A binder for this site on a GrpB family protein from Micrococcales faced a problem of mixed chemistry. The surface, formed by helices with neighbouring strands and loops, placed nonpolar side chains beside charged ones, and a partner had to fit both while paying for the water it displaced. Substitutions in a 67-residue minibinder were each compared with the best design so far, termed the parent sequence. All structures and outcomes were computed, and none was tested by experiment.

Target sequence: MDAEQQAVRLVPSRHEEWLLRYTEMAGCLAALLPGAHLEHIGSTAVPGLPAKDVVDVLVGVDATRVVEVAHRLRDAGLDLEGELTHHCWLSAPDRRARTLVVHVVEHGGRAWTRRLTFRDLLRRDADACERYLRVKEAAARGSAGWDDYTQAKTQVVADLLTRA

Starting binder sequence: LNRKNATPSELSKAFLEAAQKAGGKNPEVPREAFRTFVKVWVKKTQGEPAPELTAKKVELIEELAAS

Predicted structure:
Amino acid sequence: MDAEQQAVRLVPSRHEEWLLRYTEMAGCLAALLPGAHLEHIGSTAVPGLPAKDVVDVLVGVDATRVVEVAHRLRDAGLDLEGELTHHCWLSAPDRRARTLVVHVVEHGGRAWTRRLTFRDLLRRDADACERYLRVKEAAARGSAGWDDYTQAKTQVVADLLTRA
Amino acid sequence: LNRKNATPSELSKAFLEAAQKAGGKNPEVPREAFRTFVKVWVKKTQGEPAPELTAKKVELIEELAAS
Repeated sequence: MDAEQQAVRLVPSRHEEWLLRYTEMAGCLAALLPGAHLEHIGSTAVPGLPAKDVVDVLVGVDATRVVEVAHRLRDAGLDLEGELTHHCWLSAPDRRARTLVVHVVEHGGRAWTRRLTFRDLLRRDADACERYLRVKEAAARGSAGWDDYTQAKTQVVADLLTRA
Repeated sequence: LNRKNATPSELSKAFLEAAQKAGGKNPEVPREAFRTFVKVWVKKTQGEPAPELTAKKVELIEELAAS
């Protein structure tokens, strides 16, 4: 079995524990990255929503510093999985056994705004949240791994955002 | 508070304080503090006990920040 292709499994919501994990990590990230804007995002940021047991943190910085900040996080021990000029993402302990994913983007930019708008929609709209969950469940059953799972959800995320 | 068995919450507070004190004097201290915190945080989320090495690294960082 390919240990680098982690199977996607959704667990019942552990939102209180996920919030504590986020809060602890955000405190340490703030100390490492003074001035960065930090947000809890993804399904673990939505009360009651089943999710992968992986906390997502959104780090907002000036657009010109996205790659630099991602490299500082890599030098501090995170696994730099992807590097685009407008979006870098890193995991801990590494991409084979993720318990954390950190996304570095432009604060107030398109990716920042889309991810927060989506989180806030799911927090306030139970119907949107239920629709998203059904797509996540189907994607988890049909996906070969994390990349397939993420791509399978993209269409429902875009659809829900037109209603926010 | 037993530093050898510090919880992630206790460790994050200690590292935040030490990193703030040392960041202008020695930039390696915040980086090593974060690396150590992440190891403990990950092991705790996986149901494993906090390693003794983490407590020793917290102690070292606090000593550097106090100098």

## Trial 1: Q46E

Binder residue Q46, in helix 2, only grazed target P93, A97 and T99. Glutamate there was predicted to be damaging, and the starting sequence was kept. The variant had no reliable placement on the target. The added charge may have been unwelcome, although such faint contacts explained little.

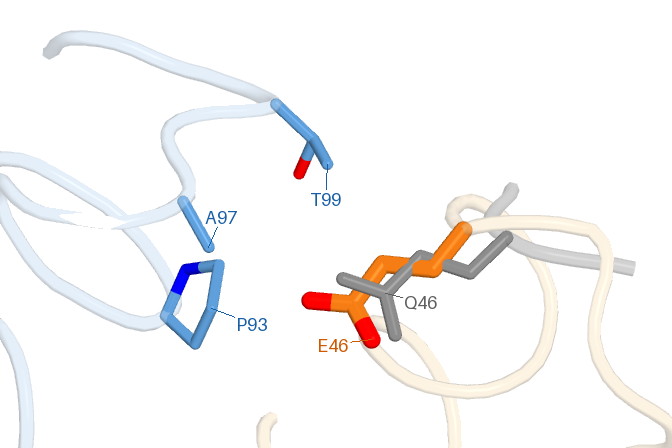
Q46E near target P93, A97 and T99, with the old side chain in gray, the new one in orange and target residues in blue. In every panel, a dashed line is a polar contact in that particular model; the text counts only contacts that most of the models share.

## Trial 2: F15L

F15, in binder helix 1, had no consistent contact with the target. The leucine variant was predicted to bind better and became the parent sequence. L15 also lacked consistent contacts, but the binder shifted position, suggesting an indirect effect of the smaller side chain.

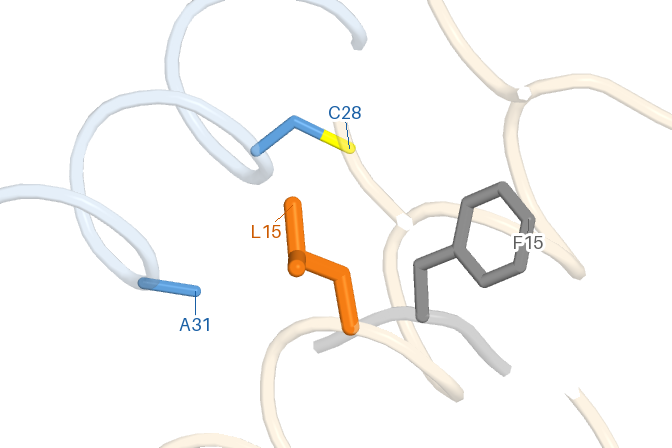
F15L with target C28 and A31.

## Trial 3: F34E

The ring of F34, in binder helix 2, lay against target M25, C28, L29, L32, A76 and L78. With glutamate, computed binding fell sharply, and the variant was discarded. No credible complex emerged, probably because a carboxylate is costly to bury among nonpolar side chains.

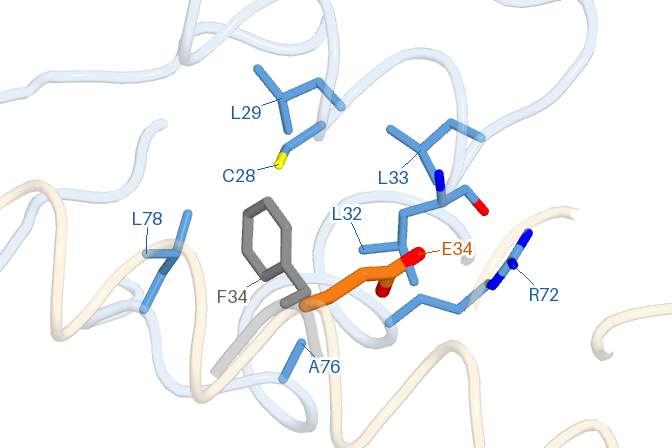
F34E overlaid on the earlier pose, with target residues including C28, L29, L32, A76 and L78.

## Trial 4: L11N

L11, in binder helix 1, made no lasting target contact. Asparagine was inferior by the score and was not retained. It made no lasting contact either, though the pose moved. Its weaker helix propensity could have contributed, but the contacts offered no explanation.

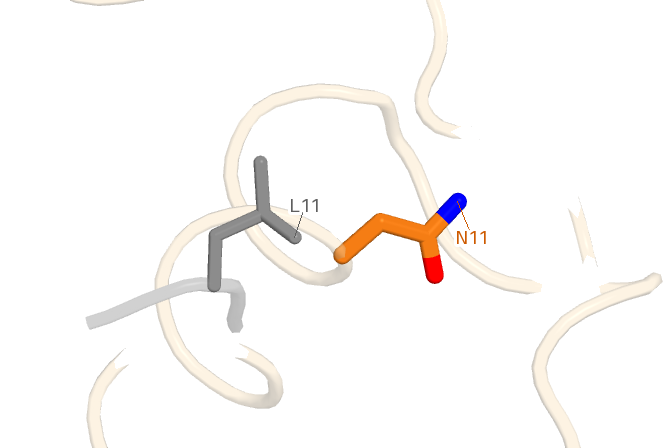
L11N with the old binder overlaid on the new pose and no target residue near enough to draw.

## Trial 5: F34H

Histidine replaced the binder phenylalanine that occupied the target patch around M25, L29 and L78. This was predicted to be severely damaging, so F34 stayed. The binding mode became uncertain, suggesting that a smaller, polar ring could not stand in for a hydrocarbon one.

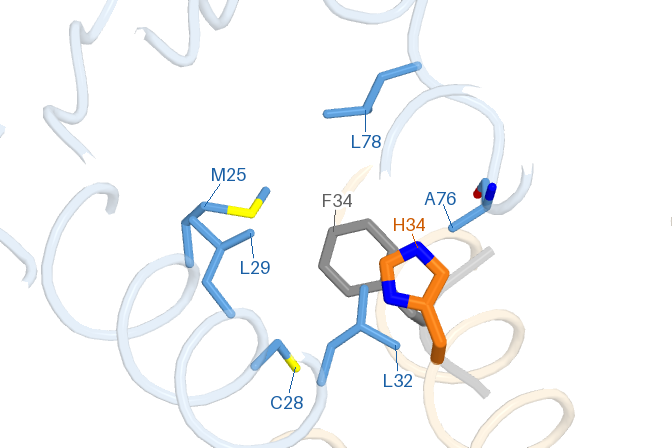
F34H overlaid on the earlier pose, with target M25, C28, L29, L32, A76 and L78.

## Trial 6: W41Q

W41, in binder helix 2, hydrogen-bonded to the backbone of target R21 and rested against R21, M25, T99 and L100. Glutamine was expected to reduce affinity greatly and was rejected. The variant could not be placed with confidence. An amide can donate a hydrogen bond, but presumably could not replace the broad face of the indole.

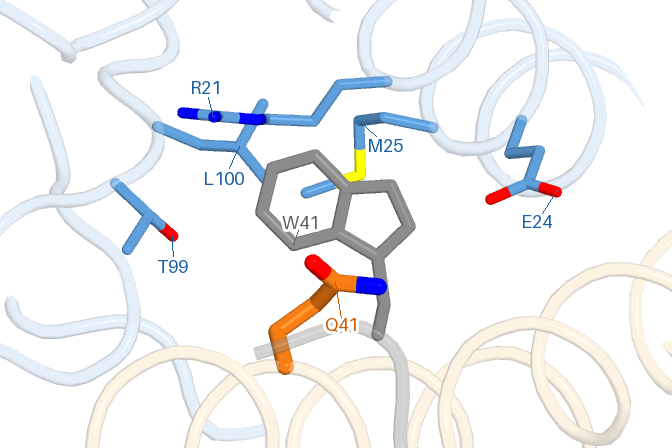
W41Q with target R21, E24, M25, T99 and L100.

## Trial 7: S12L

In the parent sequence, S12 of helix 1 hydrogen-bonded to the backbone of target E24. The leucine variant was predicted to bind worse and was dropped. It had no dependable pose, plausibly because leucine removed the hydroxyl and added bulk close to the target helix.

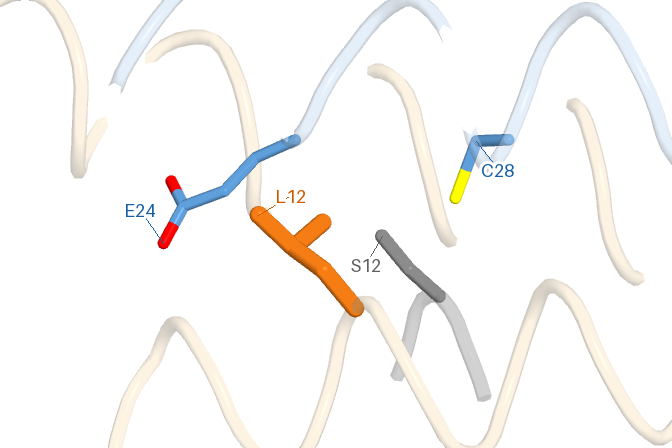
S12L overlaid on the earlier pose, with target E24 and C28.

## Trial 8: T36V and T45I

Of these two threonines in binder helix 2, T36 had no persistent target contact and T45 touched target R21. The pair of substitutions was predicted to be advantageous and was carried forward. V36 stayed clear of the target, I45 reached T99 as well as R21, and binder P8 met target E24. Extra nonpolar contact may have helped, but neither substitution was tested alone.

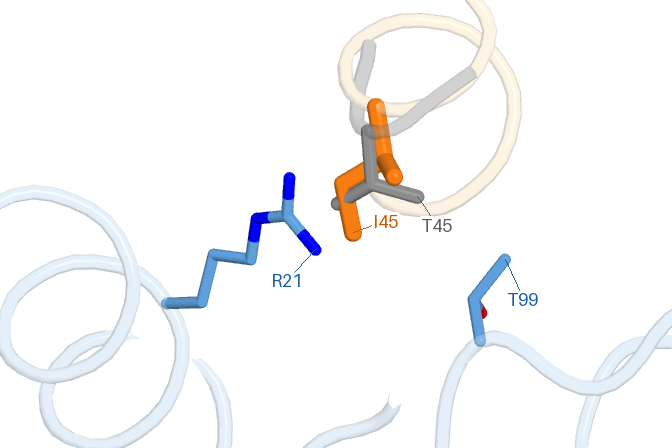
T45I with target R21 and T99.

## Trial 9: P30V

P30, in binder helix 2, sat against target L32. Computed binding rose markedly with valine, which entered the parent sequence. V30 touched both A31 and L32 of the target. Binder L16 exchanged target A31 for G27 and C28, while P8 lost E24. Valine probably covered this nonpolar edge better, and its backbone NH may have steadied the helix.

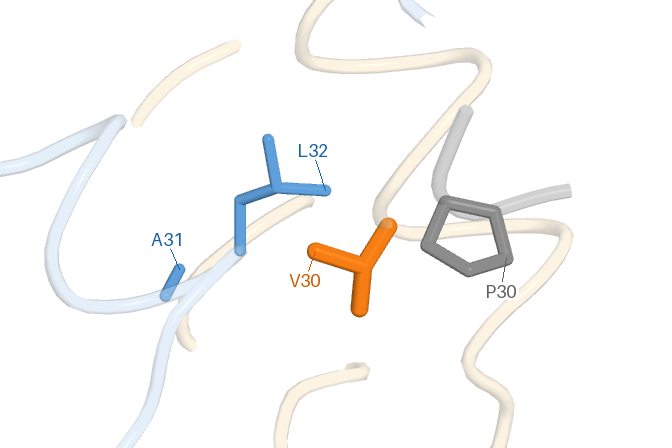
P30V with target A31 and L32.

## Trial 10: F34Y, K44R and I45W

In binder helix 2, F34 filled the nonpolar patch, K44 formed a salt bridge with target E24, and I45 touched target R21 and T99. The triple variant was far inferior by the score and was set aside. No convincing pose remained. A buried tyrosine hydroxyl or crowding by the larger residues could have been responsible, but the effects were not separable.

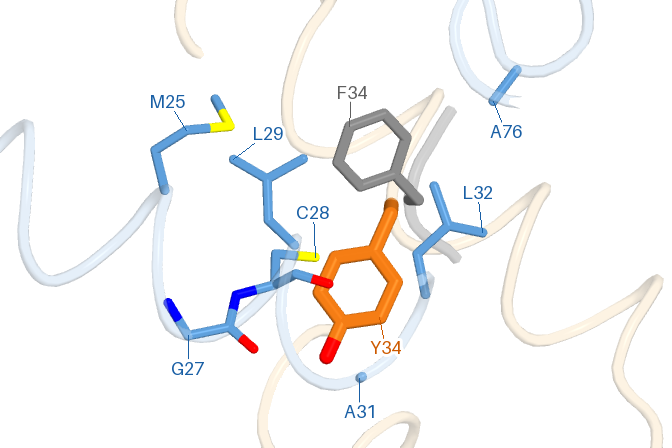
F34Y overlaid on the earlier pose, with target residues including M25, C28, L29, L32 and A76.

## Trial 11: F34L

Leucine was introduced at binder position 34, where the ring spanned target M25, C28, L29, L32, A76 and L78. The substitution was expected to reduce affinity substantially and was not adopted. L34 reached only C28 and A76. Binder V38 lost target M25, and W41 traded T99 for E24. Hydrophobicity alone thus seemed insufficient without the size and shape of phenylalanine.

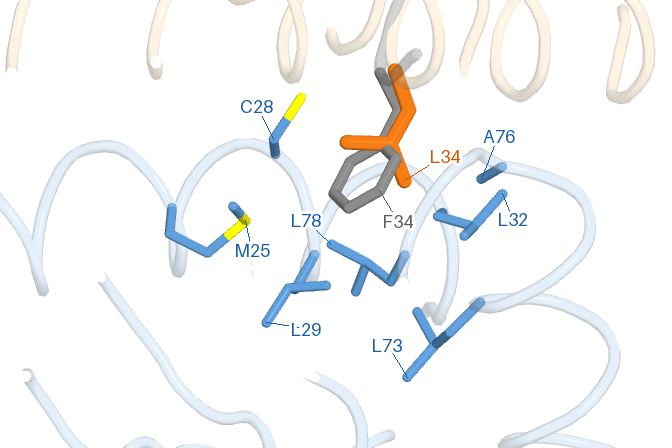
F34L with target M25, C28, L29, L32, L73, A76 and L78.

## Trial 12: R31F

R31, in binder helix 2, leaned on target A76. Phenylalanine was predicted to be tolerated, with essentially no change, and the parent sequence stood. F31 touched target L32, R72, D75 and A76, and binder F34 gained L73. However, V38 lost M25 and W41 exchanged T99 for E24, so gains and losses may have cancelled.

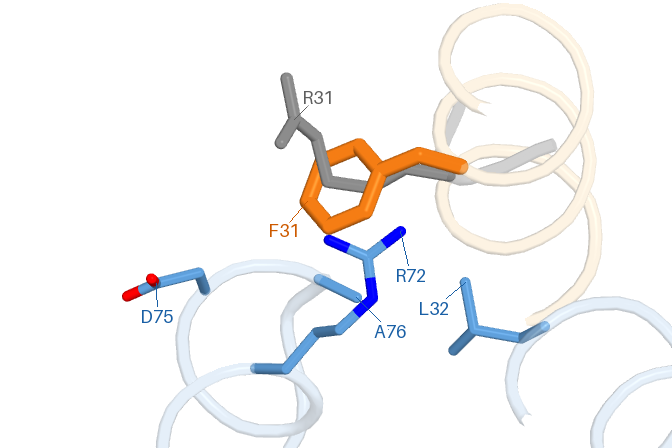
R31F with target L32, R72, D75 and A76.

## Trial 13: K44P

Proline replaced binder K44, the salt-bridge partner of target E24. Computed binding went down, and lysine was retained. P44 had no regular target contact. Binder S9 gained hydrogen bonds to E24, but L16 and V38 lost nonpolar contacts. Both the missing charge pair and helix distortion by proline were plausible causes.

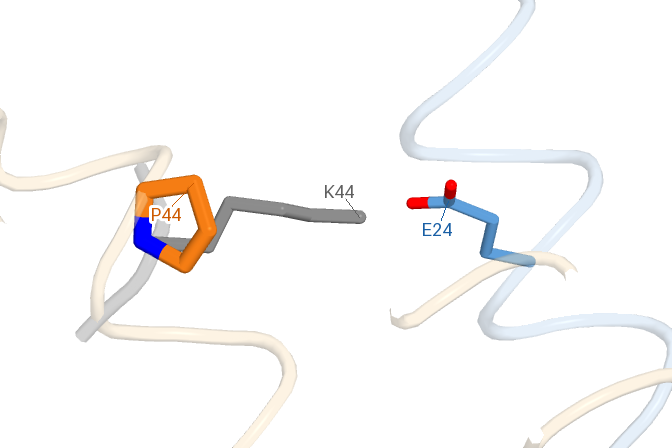
K44P with target E24.

## Trial 14: W41I

Binder W41, which covered target R21, M25, T99 and L100, was changed to isoleucine. The variant was predicted to bind much worse and was abandoned. As with glutamine, no well-defined complex resulted. The loss with both a polar and a nonpolar replacement pointed to a need for the large, flat indole.

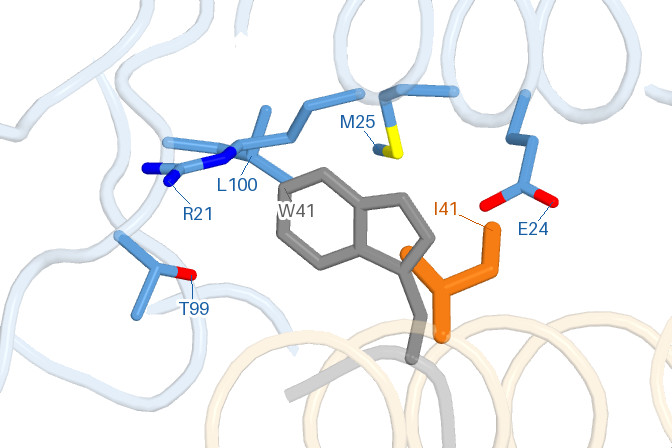
W41I with target R21, E24, M25, T99 and L100.

## Trial 15: V38I

V38, in binder helix 2, nestled against target M25 and L78. Isoleucine left computed binding about level and was not carried forward. I38 kept both contacts and W41 gained a hydrogen bond to target E24, but binder R31, F34 and W41 lost A76, L78 and T99, respectively. The extra carbon apparently fitted without net benefit.

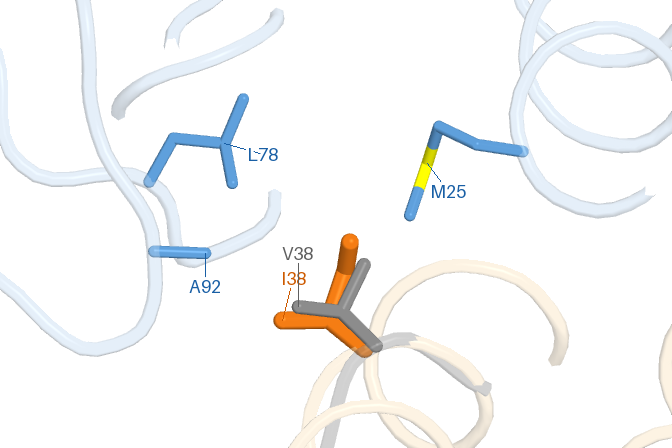
V38I with target M25, L78 and A92.

## Trial 16: A19G, F37P and V42I

A19, in binder helix 1, brushed target C28 and A31. In helix 2, F37 lay on target E24, M25 and C28, and V42 on A92 and P93. Together the substitutions were predicted to be highly damaging, and none was kept. The pose was left unresolved. Proline was a likely cause, since it removed an interface ring and disrupts helices, but the other changes could have contributed.

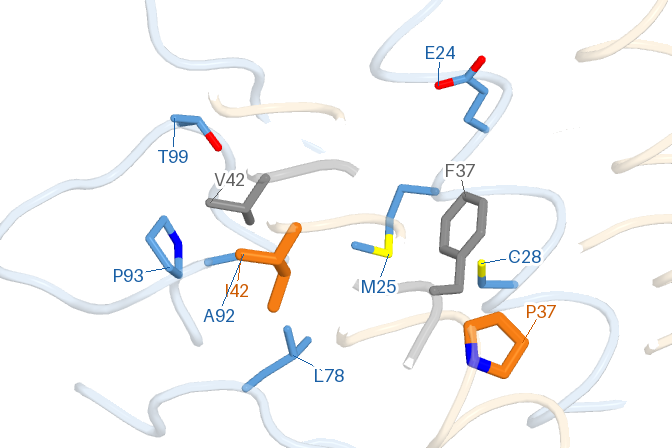
V42I and F37P with target residues including E24, M25, C28, A92 and P93.

## Trial 17: V42Q

Binder V42, adjoining target A92 and P93, was replaced with glutamine. This was expected to reduce affinity greatly, and valine remained. Q42 touched only P93. Binder V38 lost target L78 and W41 lost T99, despite new contacts from R31 to D75 and W41 to E24. A flexible polar chain probably fitted this nonpolar spot poorly.

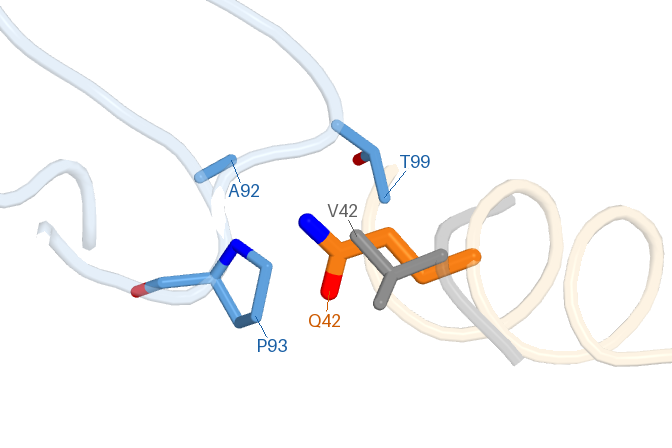
V42Q with target A92, P93 and T99.

## Trial 18: R31A, R35K and K57A

Binder R31 and R35, in helix 2, both touched target A76, and R35 also hydrogen-bonded to the backbone of D75. K57, in helix 3, had no stable target contact. The combination was superior by the score and became the parent sequence. A31 of the binder only skimmed target L32 and A76, K35 lay against A76 and G77, and A57 remained uninvolved. Binder P8 and S9 engaged target E24, while L16, F34 and V42 lost C28, L78 and A92, respectively. The binder may have seated more favorably, but no single substitution could be credited.

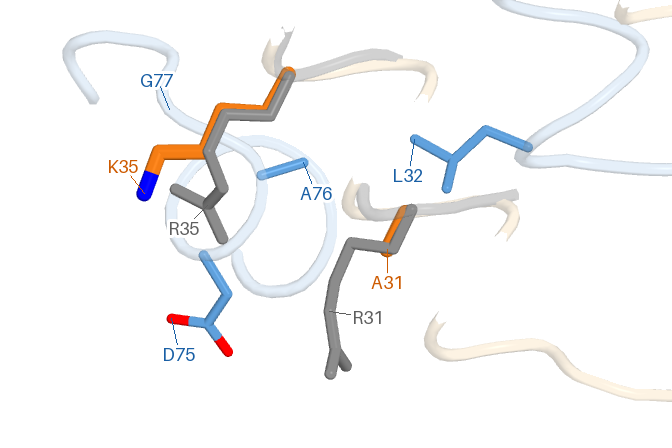
R35K and R31A with target L32, D75, A76 and G77.

## The final design and the target's preferences

The trial 18 variant was the best overall and was predicted to bind far better than the starting design, with a confidently modelled interface. It carried F15L, P30V, R31A, R35K, T36V, T45I and K57A.

Final binder sequence: LNRKNATPSELSKALLEAAQKAGGKNPEVVAEAFKVFVKVWVKKIQGEPAPELTAKAVELIEELAAS

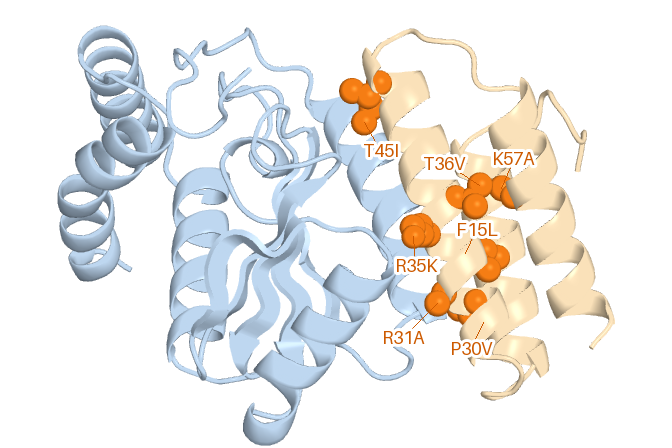
The final complex, with the target in pale blue, the binder in pale orange and side chains differing from the start as orange spheres.

The predictions favored an interface anchored by two aromatic residues of binder helix 2: phenylalanine at 34, in the patch around target M25, L29, L32 and A76, and tryptophan at 41, across target R21, M25, T99 and L100. Compact nonpolar residues suited the surrounding binder positions, with valine at 30 and 42 and either valine or isoleucine at 38. F37 and I45 extended this surface, although neither was varied alone. In helix 1, leucine was preferred at 15, where it finally rested on target C28 and A31.

Polar contacts centred on target E24, favoring a small hydrogen-bonding residue at binder position 12 and lysine at 44, supported by S9. Position 31 was comparatively permissive. The predictions argued against smaller or more polar replacements for either anchor, a long polar residue at 42, leucine at 12, asparagine at 11, glutamate at 46 and proline within the contact helix.